Q: The target is the N-terminal domain of a resolvase from Haloarculaceae.

Target sequence: MSHNRRIAVYLRRPVADGTERRQTSVLGRADTLRQQRLVDEVVVTYWNRLSTGVDPRETSEIEAMEQWATDSGCSLVPAFDRHDRHSAFTGEDSVVTLPVACVAYWEDDDLLGVYPHAGPCGHCTVADGLDRIEAALLSGEPLTLAKG

Starting minibinder: SELDENGETAEQRIARYMRQARKLKNPDEYALLYLESAEDKKGQRIMLKAVEEVKKEKARRARGEGPN

A model of the two together, with the target as the first chain:
């Protein structure tokens, strides 16, 4: 059985017109992969500049991305810019400034890539990530991130 | 104002960015990722300043000097 291949696209709003055009390009790239049947679905989520932990689904997704980065020897910083702050009621809260665009690639329940990120050998933008996903799917090679 | 909801001053923000940039082998990669991922001109300027300070720290360490 083949895996269900999903691209999750996260877009920050509001943004300036130039950034919105870049966001539209990301959506167009992802939708082209769906139209070509290289991926099974594209899911678009809009998020604010700041994640404050009040939305448990958003919080869980961001934490999964951070875990992927740790497991892969990568960092999501500074595109994802986490602050810890003290709350008198809960002790410690995390607040994350979110990027204008993010792409996460899944096969079934396995998170295989998050873009953008910084790795030991360089950075990988959303556009680079879409190129890498497309190349892997066209060649039939598994999408892998460099692991030392 | 585009001050974050945490109420950070510019000095606090540069210090935080410096801490983040120190964690990567190539601090220039932090600046490039920030520039592509954010549309906050003040934040971009602060990030570039932080990266330059980290580069200066690393250069001093490579010459055998302690942190300032």
């Amino acid at each position: 059985m083949s895996h269900n291949r999903r691209i999750a696209v996260y877009l920050r709003r509001p943004v300036a017109d130039g950034t919105e055009r870049r966001q539209t390009s990301v959506l167009g790239r992802a939708d082209t992969l769906r139209q070509q049947r290289l991926v099974d679905e594209v899911v678009v989520t809009y998020w604010n500049r700041l994640s404050t932990g009040v939305d448990p689904r958003e919080t869980s997704e961001i934490e999964a991305m951070e875990q992927w980065a740790t497991d892969s020897g990568c960092s999501l910083v500074p595109a994802f810019d986490r602050h810890d702050r003290h709350s008198a009621f809960t002790g410690e809260d995390s607040v994350v400034t979110l990027p204008v665009a993010c792409v996460a690639y899944w096969e079934d329940d396995d998170l295989l890539g998050v873009y953008p990120h910084a790795g030991p050998c360089g950075h990988c933008t959303v556009a680079d990530g879409l190129d890498r996903i497309e190349a892997a799917l066209l060649s039939g090679e598994p999408l892998t991130l460099a692991k030392g | 104002s585009e001050l974050d909801e945490n109420g950070e001053t510019a000095e606090q923000r540069i210090a935080r960015y410096m801490r983040q940039a120190r964690k990567l082998k190539n601090p220039d990669e932090y600046a490039l990722l920030y520039l592509e991922s954010a549309e906050d001109k003040k934040g971009q300027r602060i990030m570039l300043k932080a990266v330059e300070e980290v580069k200066k720290e690393k250069a001093r360490r490579a010459r055998g000097e302690g942190p300032n």

A: All the structures and binding outcomes that follow are computed predictions, not measurements.

Q: Is the S37L mutant a poorer binder than the starting design?

A: Yes, it is predicted to be far poorer. Ser37, in the binder's second helix, sits against target Ala79 and shares a backbone hydrogen bond with target Val100. The mutant has no reliable pose, but such a close approach plausibly leaves too little room for leucine. Serine stays.

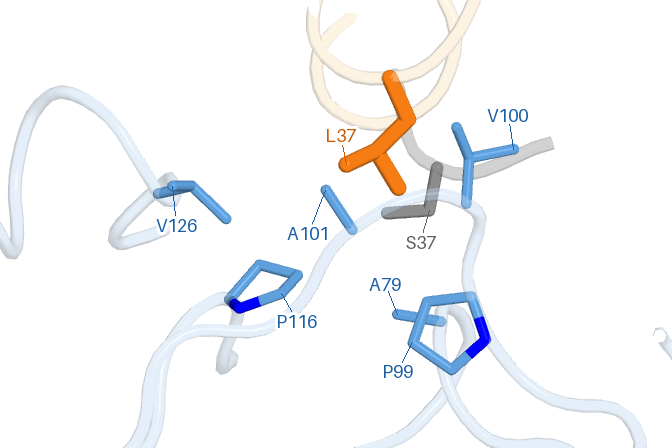
S37L near target Ala79, Pro99 and Val100, with the old side chain gray, the new one orange and target residues blue. Only one of the repeated predictions is pictured each time, with dashes for its possible hydrogen bonds; the description keeps to bonds found in a majority of the models.

Q: Suppose E8H and R16L are introduced together. What happens to binding?

A: It is expected to weaken greatly, so neither is kept. Binder Glu8 and Arg16 both hydrogen-bond to target His83, and Arg16, in the first helix, forms a salt bridge with target Asp81. Leucine can supply neither polar interaction, though the mutant's placement is uncertain and either change could be responsible.

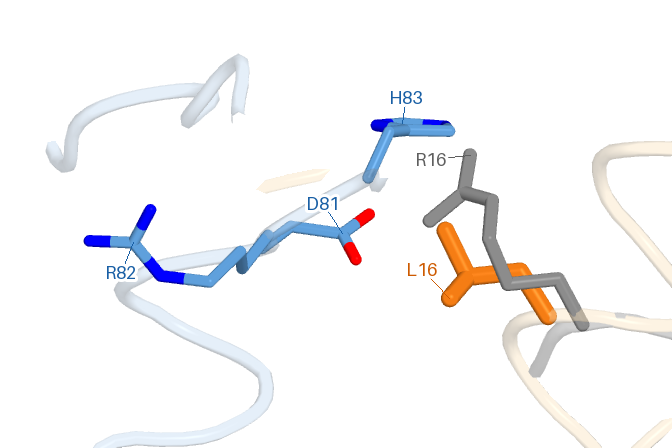
R16L laid onto the earlier design's pose, beside target Asp81, Arg82 and His83.

Q: For deciding what to keep, should E39P bind worse than the starting design?

A: Yes, it is predicted to bind worse and is dropped. Glu39, in a binder loop, touches target Val15 and hydrogen-bonds to the target's Thr19 and Ala16 backbone. The mutant cannot be placed confidently, but proline lacks the carboxylate and may also distort the loop.

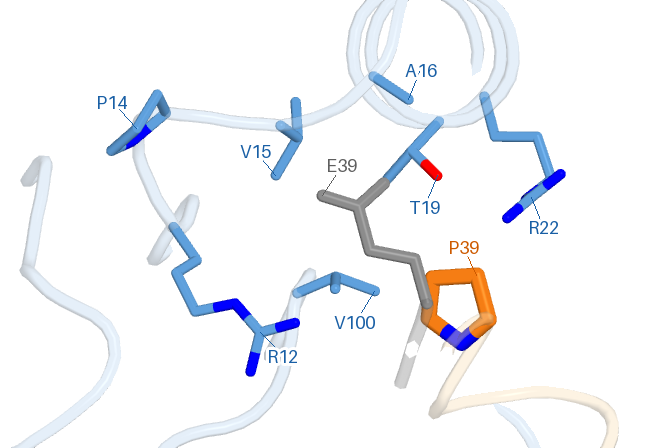
E39P beside target Val15, Ala16 and Thr19.

Q: Is E39D a poorer binder than the starting design?

A: No, it is predicted to be far better, and becomes the working design. Asp39 keeps the same contacts with target Val15, Ala16 and Thr19, while binder Glu36 gains packing against target Pro116 and a hydrogen bond to the target's Val126 backbone. A side chain one carbon shorter may let the neighboring helix settle closer.

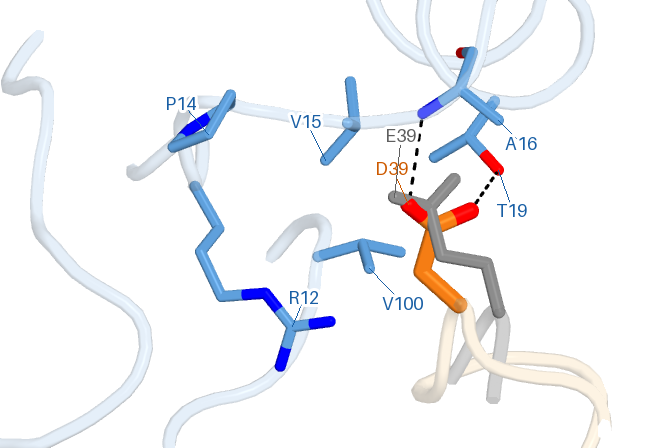
E39D among target Arg12, Val15, Ala16 and Thr19.

Q: Suppose A38H is added. How does binding respond?

A: It is predicted to improve, and the change joins the working design. Ala38, in the same binder loop, only grazes the target. Histidine reaches target Thr97 and hydrogen-bonds to the target's Arg12 and the backbone of its Pro78 and Ala79. Binder Asp39 also gains a salt bridge with that arginine. The polar ring seems to fill an underused site.

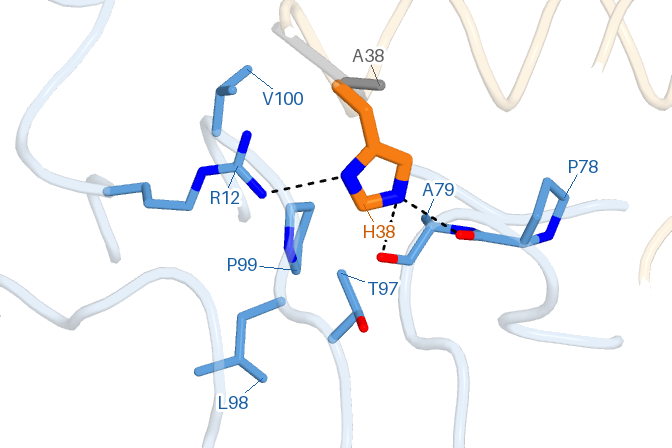
A38H with target Arg12, Pro78, Ala79 and Thr97.

Q: Should we expect E8Y to bind worse than the working design?

A: Yes, modelled binding is worse, so Glu8 stays. This binder loop residue now only brushes target His83 and Asp84. Tyrosine packs against that histidine, but binder Leu3 leaves target His86, and binder Glu5 and Asn6 lose hydrogen bonds to target Arg49. Glu5 gains a salt bridge there, yet the rearrangement apparently costs more than it returns.

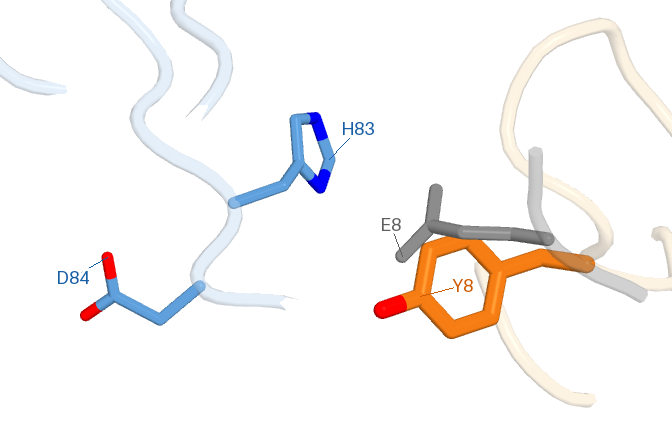
E8Y next to target His83 and Asp84.

Q: Does K58M make a poorer binder?

A: No, an equivalent one is predicted. Neither lysine nor methionine at this position in the binder's third helix makes lasting contact with the target, which probably explains the indifference. Lys58 stays.

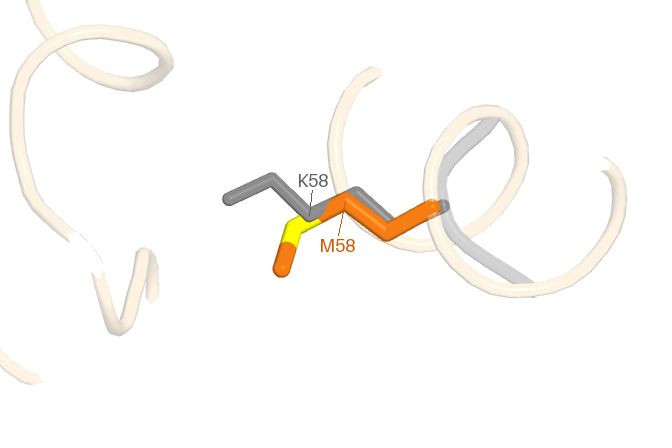
K58M, with no target residue close enough to be drawn.

Q: Suppose H38Y is introduced. What happens?

A: Little change in binding is predicted, and His38 stays. Tyrosine gives up the hydrogen bond to target Arg12, but packs against target Pro78, Ala79 and Thr97 and bonds to the backbone of each. Another polar ring appears to serve about equally well.

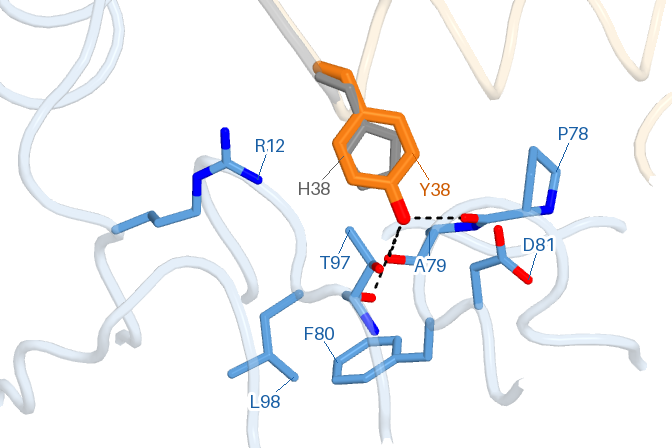
H38Y among target Arg12, Pro78, Ala79 and Thr97.

Q: In choosing what to keep, should we expect worse binding from H38L?

A: Yes, far worse in the prediction, so it is set aside. No dependable pose emerges. Leucine's side chain cannot reproduce histidine's hydrogen bonds to target Arg12 and the nearby target backbone, suggesting that hydrophobic bulk alone suits this site poorly.

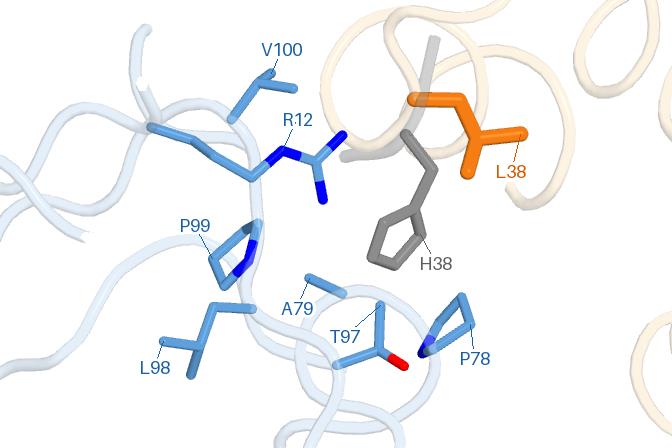
H38L near target Arg12, Pro78, Ala79 and Thr97.

Q: Is the mutant with L3S and H38W a poorer binder?

A: Yes, a much poorer one is predicted, and neither change is kept. Serine loses binder Leu3's contact with target His86. Tryptophan lies against target Arg49, Thr97 and Leu98 and still bonds to the target's Pro78 backbone, but loses the bonds to target Arg12 and Ala79. It may be too large to sit as histidine does, though its effect cannot be separated from that of L3S.

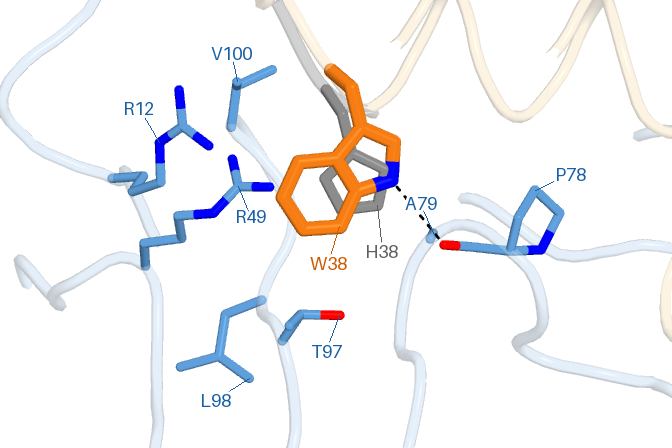
H38W with target Arg12, Arg49, Pro78, Thr97 and Leu98.

Q: Suppose the binder carries N6L. What becomes of binding?

A: It is expected to stay about the same, so Asn6 remains. This binder loop residue trades a hydrogen bond to target Arg49 and contact with target His83 for packing against target Leu50. Binder Glu5 and Asp40 gain salt bridges with that arginine, which may offset the losses.

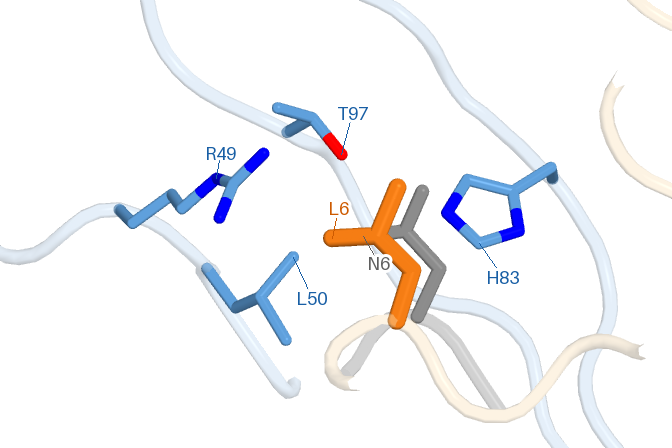
N6L beside target Arg49, Leu50 and His83.

Q: Should N6D with R16Y bind worse than the working design?

A: Yes, the pair is predicted to bind worse and is dropped. Binder Asp6 gains salt bridges with target Arg49 and Arg85. Binder Tyr16 still rests on target His83 and bonds to the target's Arg82 backbone, but the salt bridge to target Asp81 is gone, and binder Gln20 leaves target Val77. Those losses may outweigh the gains, although neither change is tested alone.

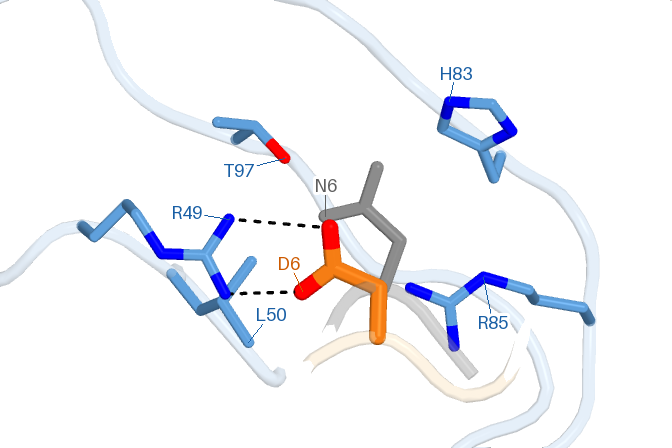
N6D near target Arg49, His83 and Arg85.

Q: Do L24F and E29H together make a poorer binder?

A: No, a better one is predicted, and both enter the working design. Binder loop residue Leu24 has no stable target contact, whereas phenylalanine reaches target Ala118. In the second helix, His29 lies against target Gly122, giving up Glu29's hydrogen bonds to target His123, which binder Leu33 and Glu36 now engage. Broader packing over this patch may explain the gain, but the credit belongs to the pair.

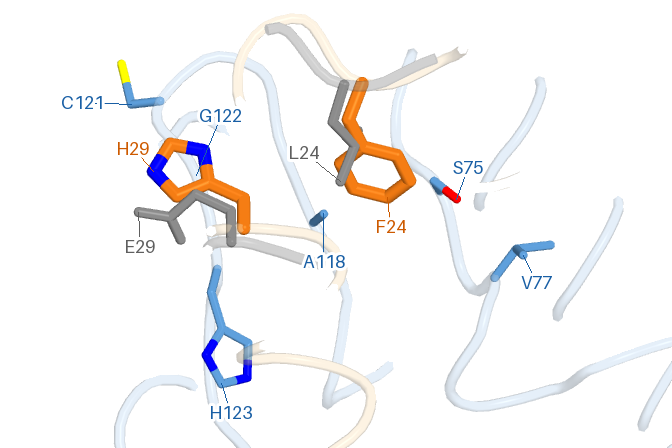
L24F and E29H with target Ala118, Gly122 and His123.

Q: Suppose H38V is introduced. What does binding do?

A: It is predicted to weaken, so His38 stays. Valine makes no persistent target contact, losing histidine's bonds to target Arg12, Pro78 and Ala79, and binder Leu33 slips off target Ala79 and Pro116. A short, nonpolar side chain seems unable to anchor this loop.

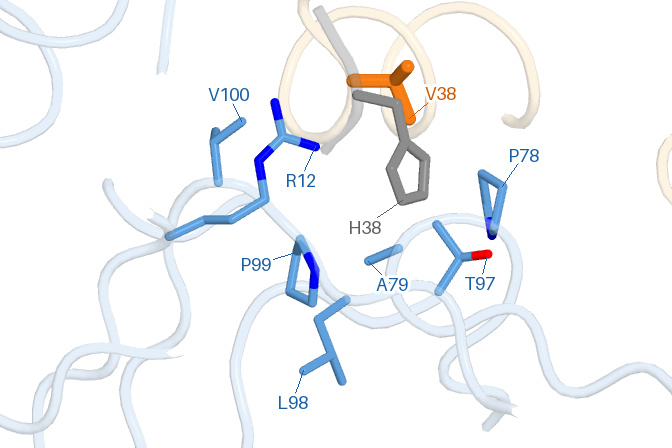
H38V beside target Arg12, Pro78, Ala79 and Thr97.

Q: For our selection, should L3V with Y30T bind worse than the working design?

A: Yes, computed binding is worse, and neither is kept. Valine loses binder Leu3's faint contact with target His86. Threonine, in the second helix, still touches target Pro78 as Tyr30 does, while binder Asn6 loses its bond to target Arg49 and binder Asp39 its packing against target Thr19. An aromatic ring may cover proline better, but the pairing leaves the cause open.

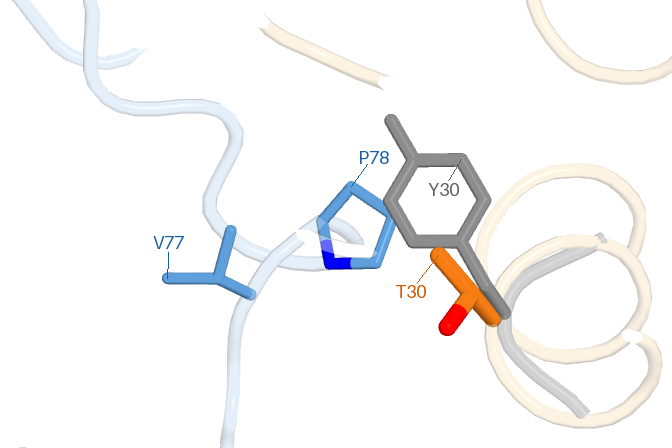
Y30T next to target Val77 and Pro78.

Q: Is L3T a poorer binder than the working design?

A: No, it is predicted to be equivalent, and Leu3 stays. The glancing contact with target His86 disappears, as does binder Asn6's hydrogen bond to target Arg49, suggesting that neither matters much here.

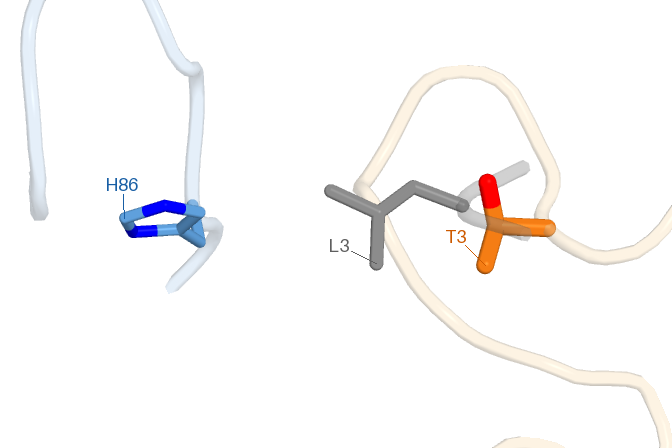
L3T near target His86.

Q: Which design comes out best overall?

A: The one carrying L24F, E29H, A38H and E39D. It is predicted to bind far better than the start, with a confidently modelled interface.

Its sequence: SELDENGETAEQRIARYMRQARKFKNPDHYALLYLESHDDKKGQRIMLKAVEEVKKEKARRARGEGPN

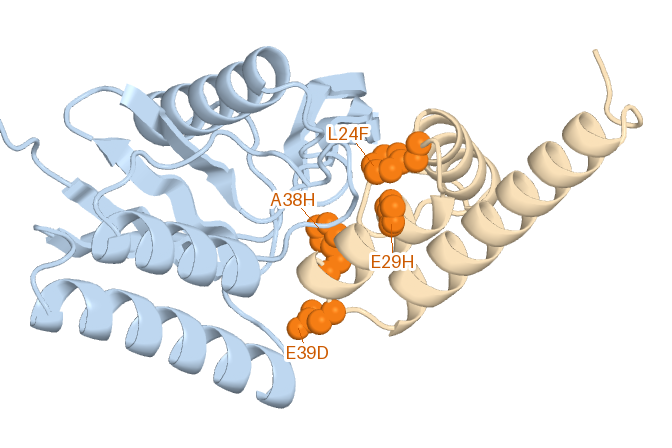
The whole complex, with the target pale blue, the binder pale orange and the side chains changed by L24F, E29H, A38H and E39D as orange spheres.

Q: What does this target want from a binder?

A: The predictions favor an interface built on the binder's second helix and the loop after it. Binder Tyr30, Leu33 and Tyr34 give target Pro78 aromatic and hydrophobic cover, while binder Glu36 hydrogen-bonds to the target's His123 and Val126 backbone. They favor a small serine at binder position 37, where the backbones meet, and a polar ring, histidine or tyrosine, at 38. At 39 they prefer the short acid aspartate, facing target Arg12, Ala16 and Thr19.

Further out, they favor binder Phe24 and His29 as a pair beside target Ala118 and Gly122, and keeping binder Arg16 opposite target Asp81, though that arginine is only ever replaced alongside another change. Binder positions 3, 6 and 58 each tolerate a substitution without predicted benefit.

The changes to avoid in the binder, by these predictions, are leucine at 37, leucine or valine at 38, proline at 39 and tyrosine at 8. Tryptophan at 38 and threonine at 30 are also suspect, on the weaker evidence of paired changes.